The target is an MbtH-like domain-containing protein from Burkholderia stabilis.

Target sequence: MTSIFESDGQRFDVVVNEEKQYSIWPERWDVPVGWRTTGVSGQRADCLRHIESVWIDLRPASLIRKMNGHATL

The binder is a helical miniprotein of 84 residues.

Starting sequence: SSLEEAADILAEMLVLAFPGDMAEIVDAAGSDDEVLRGVKRFLERNGPSLKHALREFEELIASPEGRRALAREFREKVAARKAQ

The two are predicted to dock like this:
């Protein structure tokens, strides 16, 4: 079995959804419905470091709004 | 080792992207098989955009070693996220 993840050079995109949640996604794969690329890409470790720097509150954005009394439209 | 690396990466991607769904699957599961069935059903139901992830998942679970590694990685990553 040969996984794309065995390559030392496998590149990933940093992706984000409407809930301001982030993940990594292989650069050549279609991005899941509801997600979009952020424009940041590179090696796995660099992408994870970027996510750590920007995703401070892990709660979904809709939950944060609900806790703050905002209506979801 | 290469199975473990692939399992690590695949589980990380899915737990980061779908943390609520992965947590529900792991929390409801009483065995490796239940974790894996839950994740497989999730991948199948979430459309063609997850087809490559499903392919990698299927390749990993083709062996007992891959099944154990992948189930372990899902559990560990869900647990780590809850600790944060």
């Amino acid at each position: 079995m040969t996984s794309i993840f065995e390559s030392d050079g496998q590149r990933f995109d940093v992706v984000v959804n409407e809930e301001k949640q982030y993940s990594i996604w292989p650069e050549r794969w279609d991005v899941p419905v509801g997600w979009r690329t952020t424009g940041v890409s590179g090696q796995r470790a660099d992408c994870l470091r970027h996510i750590e720097s920007v995703w401070i509150d892990l709660r979904p954005a809709s939950l944060i709004r609900k806790m703050n009394g905002h209506a979801t439209l | 080792s290469s199975l473990e690396e692939a399992a690590d990466i695949l589980a990380e991607m899915l737990v980061l992207a779908f943390p609520g769904d992965m947590a529900e699957i792991v929390d409801a599961a009483g065995s490796d098989d239940e974790v894996l069935r839950g994740v497989k059903r999730f991948l199948e139901r979430n459309g063609p955009s997850l087809k490559h992830a499903l392919r990698e998942f299927e390749e990993l679970i083709a062996s007992p070693e891959g099944r154990r590694a992948l189930a372990r990685e899902f559990r560990e990553k869900v647990a780590a996220r809850k600790a944060q």

The site on the target is rich in aromatic side chains. A strand carries S23, I24, W25 and P26, and the following loop adds W29, D30, P32 and W35. The N-terminal residues M1, T2 and S3 lead into a helical segment bearing F5, while another helix supplies R44 and L48. The starting binder meets this surface mainly through helices 1 and 4.

All structures and binding outcomes described here are computed, and none has been measured. Each variant is made from the best design so far, called the current lead, and is compared with it.

The first variant combines L16I, A53W and E59W, and I'd call it a loser for predicted binding by a wide margin. In the starting design, binder L16 rests against target S23, A53 against target W29, and E59 against target M1. The variant cannot be placed reliably on the target, so its contacts are unknown. Tryptophan may be too large for a spot occupied by alanine, but the three edits cannot be judged separately. None is kept.

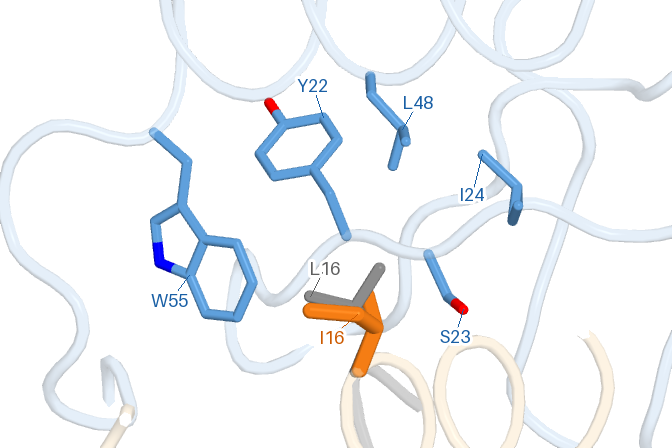
L16I overlaid on the earlier design's pose near target S23, I24 and L48, with the old side chain in gray, the new one in orange and target residues in blue. Each close-up shows one of several predicted models, with close polar atoms joined by dashes; a bond that most other predictions lack is treated as absent in the text.

The effect of L60Q on predicted binding is neutral. Binder L60, in helix 4, only grazes target M1, and the polar glutamine finds no lasting partner. The neighboring binder E59 also loses its contact with M1, apparently at little cost. The starting design remains the current lead.

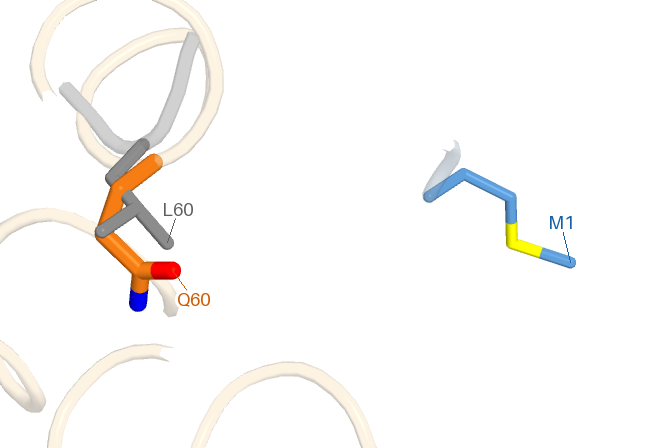
L60Q beside target M1.

Next comes D8L versus the current lead: the two are predicted to bind about equally. Binder D8, in helix 1, forms a salt bridge with target R44, which the uncharged leucine merely brushes. The bridge therefore seems dispensable, as is common when water competes for charged groups. The edit is not adopted.

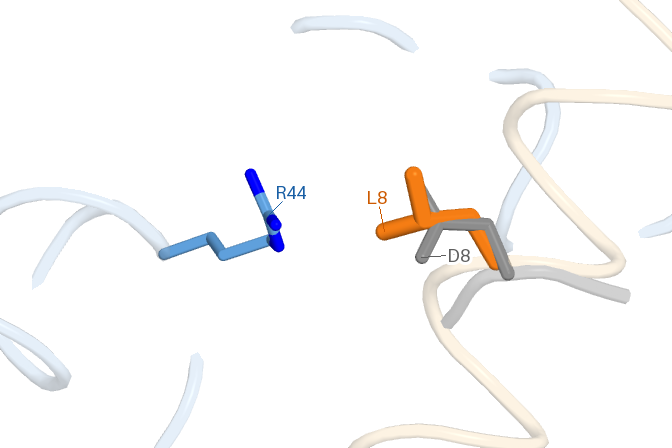
D8L beside target R44.

Introduced together, P19K, E56D and L60R are a setback for predicted binding. Binder P19 and L60 have only glancing contacts, but E56 hydrogen-bonds to target S3 and lies against target F5 and W29. No dependable pose emerges for the variant. Aspartate keeps the charge of glutamate with one methylene less, so it may fall short of those partners, although the other edits could also be responsible. All three are dropped.

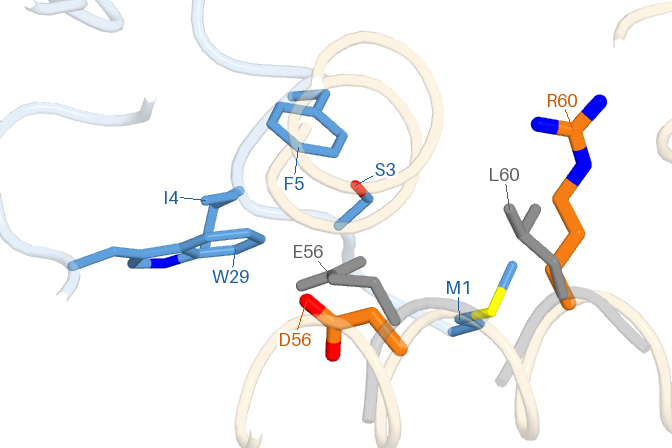
E56D and L60R overlaid on the earlier design's pose, with target M1, S3, F5 and W29.

In this binder, H52Q boosts predicted binding. The histidine in helix 4 lies against target W29. Glutamine preserves that contact and adds a hydrogen bond to the backbone of target D30. Its flexible chain probably lets the amide reach a partner that the rigid ring does not. This variant becomes the current lead.

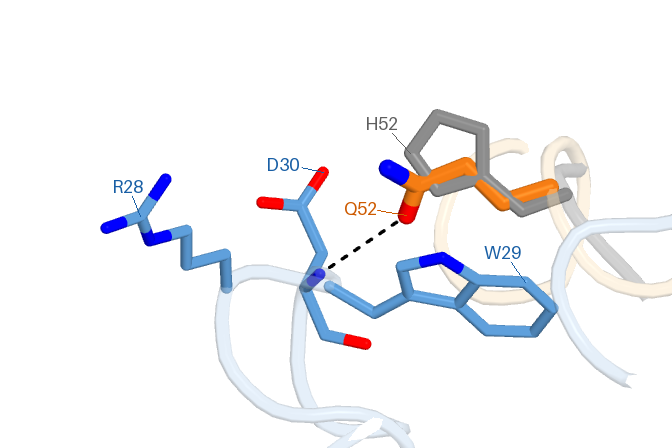
H52Q with target R28, W29 and D30.

Versus the current lead, E12D is predicted to bind worse. Binder E12, in helix 1, pairs with target R44 and also rests against target L48. The shorter aspartate retains the salt bridge but loses L48, which suggests that the carbon chain of a charged residue can contribute useful packing. The lead keeps E12.

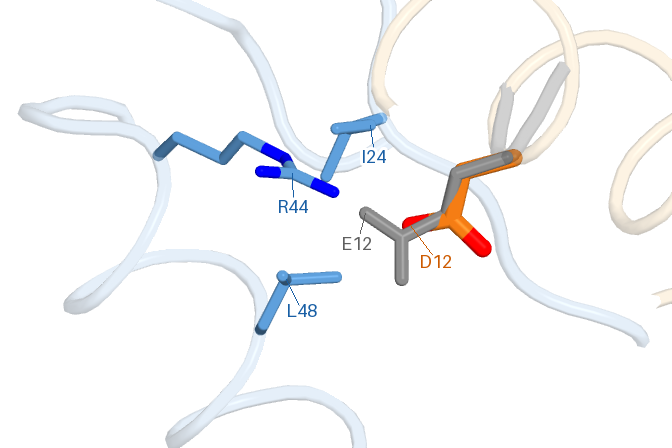
E12D with target I24, R44 and L48.

The next variant joins E12D with A17T and K77M, and I'd call it a winner for predicted binding. Binder A17, in helix 1, touches only target W35. Threonine packs against both W25 and W35 of the target and hydrogen-bonds to target S23 through its backbone and side chain. With a methyl and a hydroxyl, it suits a patch where aromatic rings adjoin a serine.

Binder D12 again lacks the contact with target L48, and position 77 has no steady contact before or after. Binder D8 also loses its bridge to target R44, and binder M13 its contacts with target S23 and I24. Since E12D alone is unfavorable, A17T is the likeliest source of the gain. All three edits pass into the current lead.

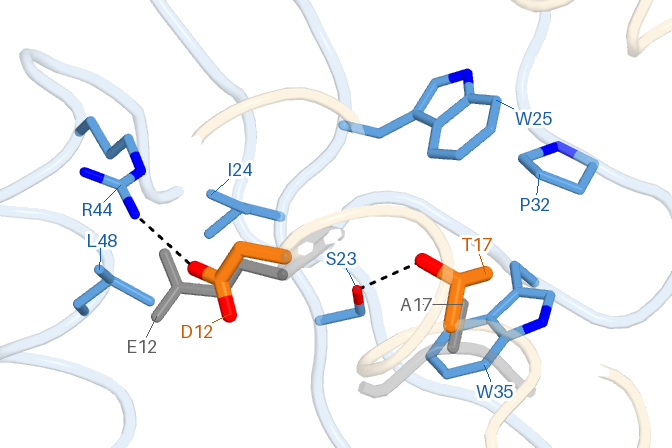
A17T and E12D with target S23, W25, W35, R44 and L48.

The effect of D8E on modelled binding is neutral. Binder D8 now only skims target R44, and the longer glutamate does the same. Extra reach does not restore the salt bridge, and the current lead stands.

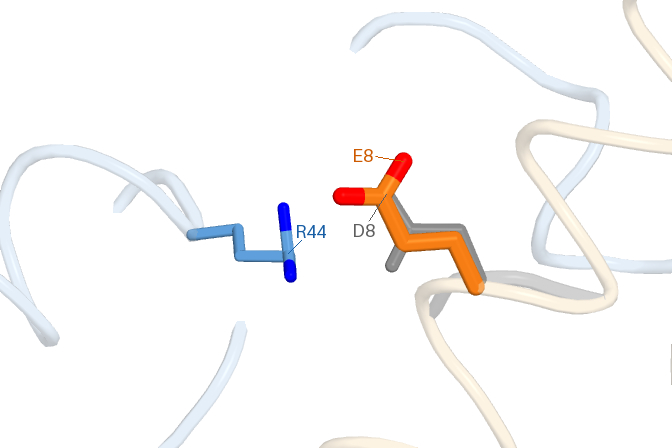
D8E beside target R44.

Now take L3D, T17A, R81Y and Q84S versus the current lead: the variant is predicted to bind far more weakly. Alanine at binder position 17 keeps target W35 but gives up W25 and the hydrogen bonds to S23. Binder position 3 loses a faint contact with target E6, and binder M13 loses target F5. At the binder's C-terminus, Y81 gains packing against target L63, while S84 meets target P60 and hydrogen-bonds to the backbone of target S62 and L63. These additions outside the main site apparently fail to offset the losses within it, and the variant is discarded.

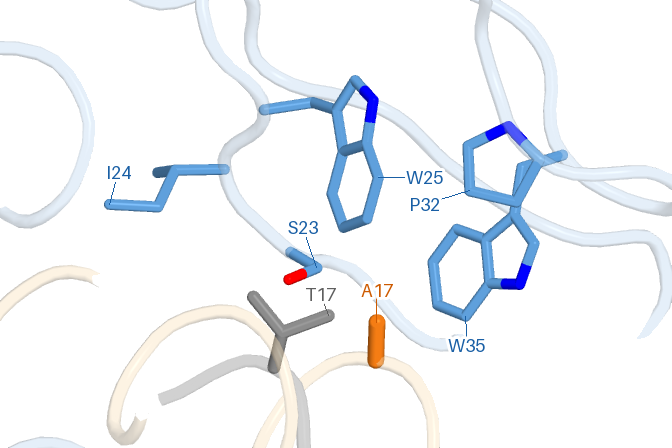
T17A with target S23, W25 and W35.

Introduced into this binder, A6Y, Q52M and E56V are a major setback for predicted binding. In the current lead, A6 sits against target F5 and E6, and Q52 against target W29. Binder E56 hydrogen-bonds to target S3 and the backbone of I4, besides touching F5 and W29. The variant has no trustworthy pose. Tyrosine may crowd the alanine's space, and valine's side chain cannot form hydrogen bonds, but neither explanation is tested alone. The lead is unchanged.

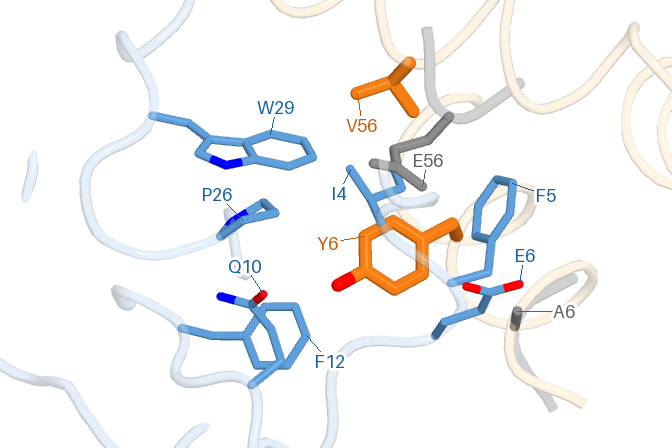
E56V and A6Y with target I4, F5, E6 and W29.

In this binder, T17A alone sharply reduces predicted binding. Alanine again touches target W35 while forfeiting target W25 and the hydrogen bonds to S23. The salt bridge from binder D8 to target R44 returns without making up the loss. This single edit isolates the value of T17 and supports crediting it with the earlier gain. Threonine stays.

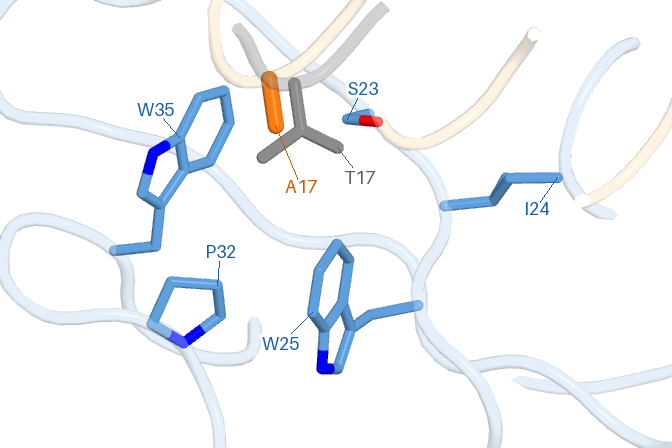
T17A among target S23, I24, W25, P32 and W35.

Versus the current lead, the combination of D8E, L10F, E59F and E76A is predicted to bind better. Binder E59 touches only target M1, whereas F59 spreads across target M1, T2 and S3. Binder F10 packs against target F5 as leucine does, now with one aromatic side chain meeting another. Neither E8 nor A76 of the binder holds a steady contact. Elsewhere, binder T17 gains packing with target S23, while binder I9 loses target F12 and binder E56 loses target I4. The phenylalanines are plausible contributors, though their shares are unknown. All four edits are carried forward.

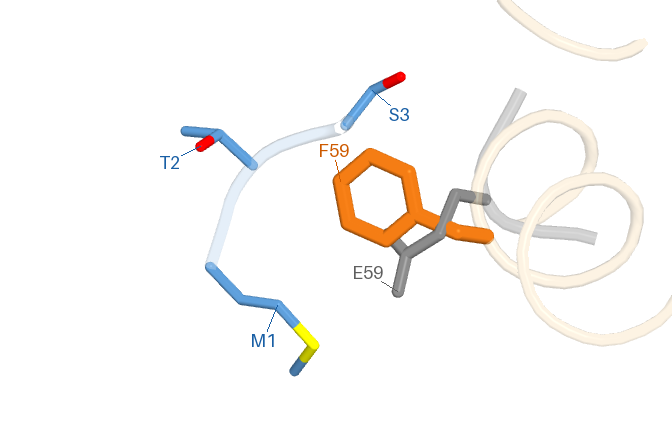
E59F with target M1, T2 and S3.

I'd call A53F a heavy loser for predicted binding. Binder A53, in helix 4, nestles against target W25 and W29. Phenylalanine touches both and reaches target F5 as well, but binder M13 loses target W29, L14 loses target W25, and S2 loses target E6. Although binder S49 and E56 gain contacts, the large ring seems to disturb the fit of helix 1. A residue can thus touch more of the target while harming the interface as a whole. Alanine is retained.

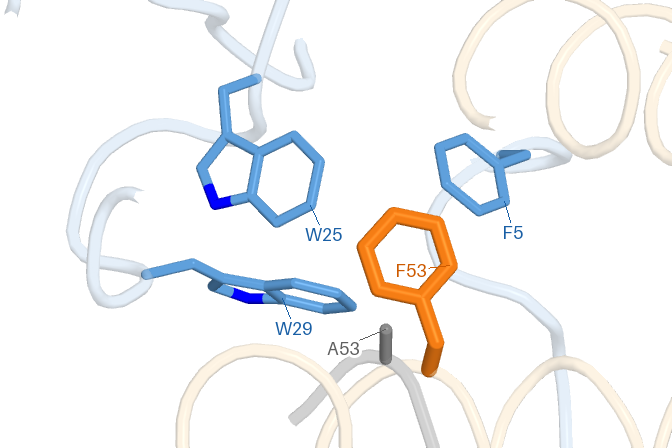
A53F with target F5, W25 and W29.

The joint effect of L16A, P48L, Q52N and E56D on predicted binding is strongly detrimental. In the current lead, L16 contacts target S23 and P48 grazes target D30, while Q52 and E56 hydrogen-bond to the target's D30 backbone and S3, respectively. The variant's placement is too uncertain to assign contacts. Shortening both polar side chains may put their partners out of reach, though the other edits may matter too. None is kept.

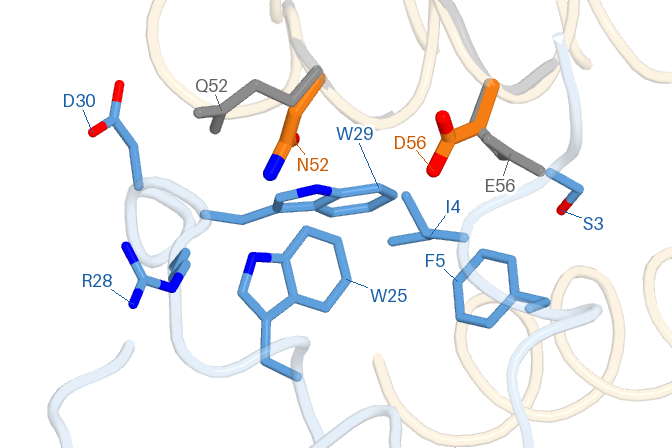
E56D and Q52N overlaid on the earlier design's pose, with target S3, F5, W29 and D30.

Consider M13W, A53W and E56Q versus the current lead: the variant is expected to bind much more weakly. Binder M13 fits among target F5, W25, P26 and W29, and binder A53 and E56 share parts of that aromatic surface. No reliable complex emerges. Bulky tryptophans could overfill the space, consistent with A53F, while E56Q also removes a charge. The current lead stands.

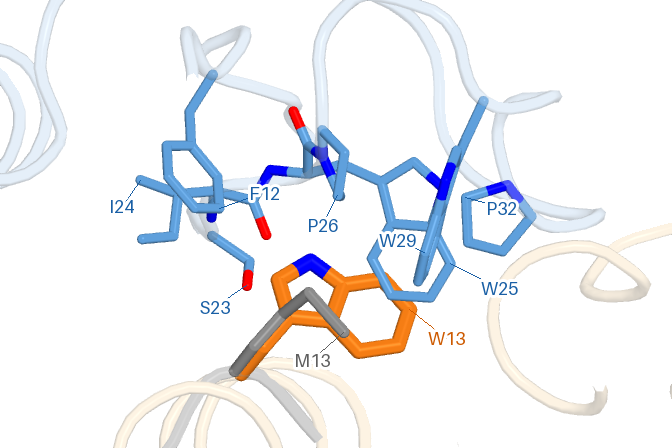
M13W overlaid on the earlier design's pose, with target W25, P26 and W29.

Introduced together, L3D, I9V, T17A and F59E are a large setback for modelled binding. Binder D3 puts a negative charge near target E6, A17 loses target S23 and W25, and E59 only brushes the target's N-terminal residues that phenylalanine covers. Binder V9 keeps target F5 and R44 and adds F12, and binder M13 regains its backbone hydrogen bond to target S23. T17A could explain the decline by itself, so little can be concluded about the other edits. The variant is set aside.

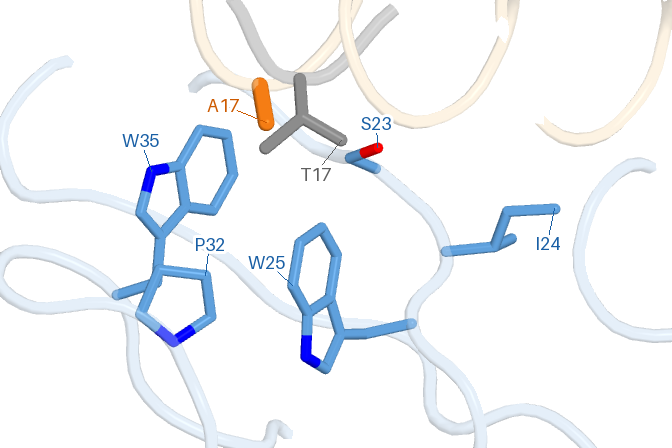
T17A near target S23, W25, P32 and W35.

In this binder, L16Q does not appreciably alter predicted binding. Glutamine keeps leucine's contact with target S23 and adds a hydrogen bond to the backbone of target Y22, while binder T17 loses its packing against S23. That loss, or the cost of stripping water from the amide, may cancel the new bond. The lead keeps L16.

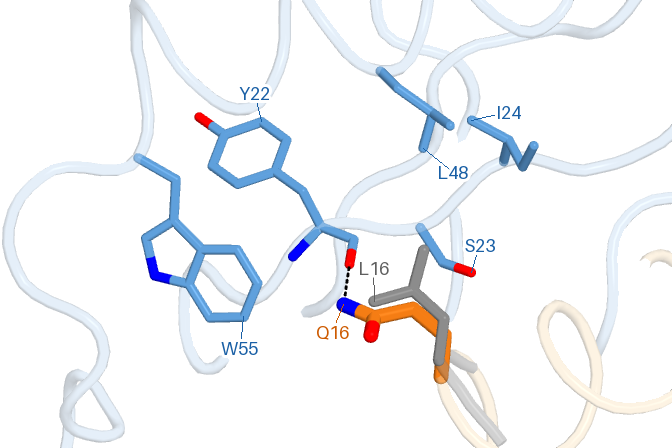
L16Q with target Y22, S23 and I24.

Versus the current lead, a variant with L16I, Q52N and A53E is predicted to bind far worse. The original residues meet the target at S23, at W29 and D30, and at W25 and W29, respectively, but their replacements cannot be confidently located. Glutamate would bring both bulk and charge against the target's tryptophans, and asparagine might miss the D30 backbone. Either could contribute, and no edit is retained.

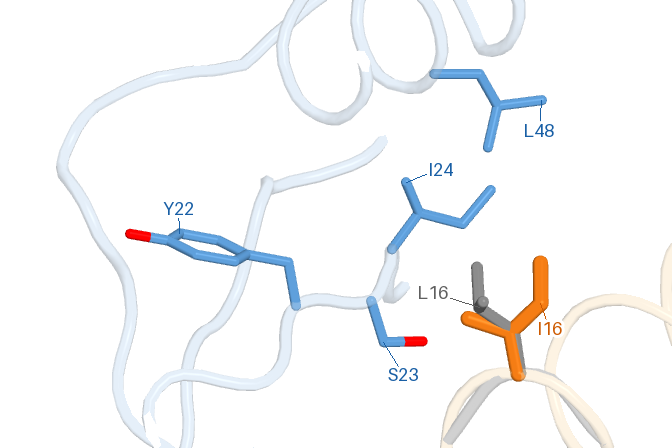
L16I overlaid on the earlier design's pose, with target Y22, S23, I24 and L48.

I'd call the combination of L3F, T17N and F18Y a loser for predicted binding, and by a large margin. Binder N17 still touches target W25 and W35 but makes no hydrogen bonds to target S23. In the adjoining binder loop, Y18 keeps target P32 and loses W25, while binder position 3 remains at the fringe of target E6. The result fits a need for threonine's particular geometry, although F18Y may share the blame. The lead is unchanged.

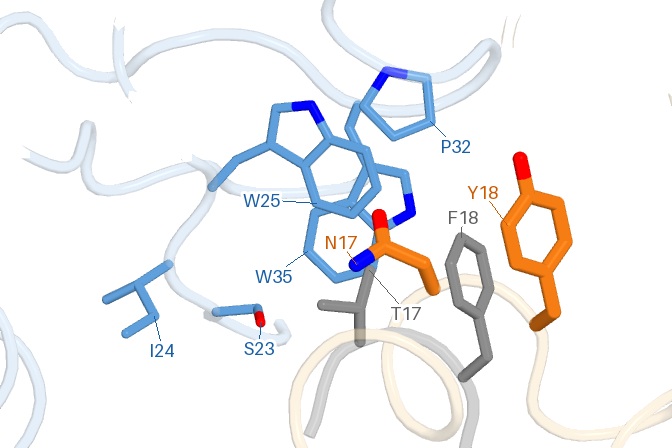
T17N and F18Y with target S23, W25, P32 and W35.

The best design overall carries D8E, L10F, E12D, A17T, H52Q, E59F, E76A and K77M. It has a confidently modelled interface and is predicted to bind far better than the starting design.

Final sequence: SSLEEAAEIFADMLVLTFPGDMAEIVDAAGSDDEVLRGVKRFLERNGPSLKQALREFEFLIASPEGRRALAREFRAMVAARKAQ

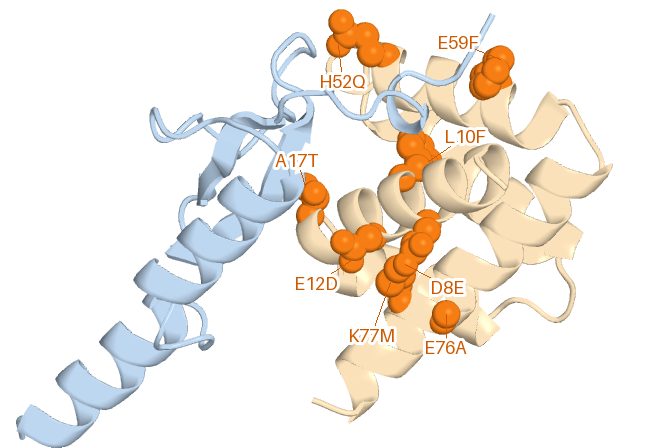
The final complex, with the target in pale blue, the binder in pale orange and side chains that differ from the start as orange spheres.

The predictions favor a binder that fits closely over the target's aromatic residues and forms hydrogen bonds beside them. The clearest preferences are threonine at binder position 17, serving target S23, W25 and W35, glutamine at 52, reaching target W29 and the D30 backbone, and a small alanine at 53, against target W25 and W29. A flexible methionine at 13 and a full-length glutamate at 56 also appear suited to the site, as do phenylalanines at 10, 18 and 59, although that evidence comes from combined edits.

An acidic residue at binder position 12 pairs with target R44, and the direct comparison favors glutamate even though the final design carries aspartate. Position 8 tolerates change, and position 16 accepts leucine or glutamine. The predictions argue against adding bulk at 53 or giving up the hydrogen bonds at 17 and, less certainly, against enlarging 13, placing a charge at 53 or shortening 52 and 56. New contacts are expected to help most when they leave this central fit intact.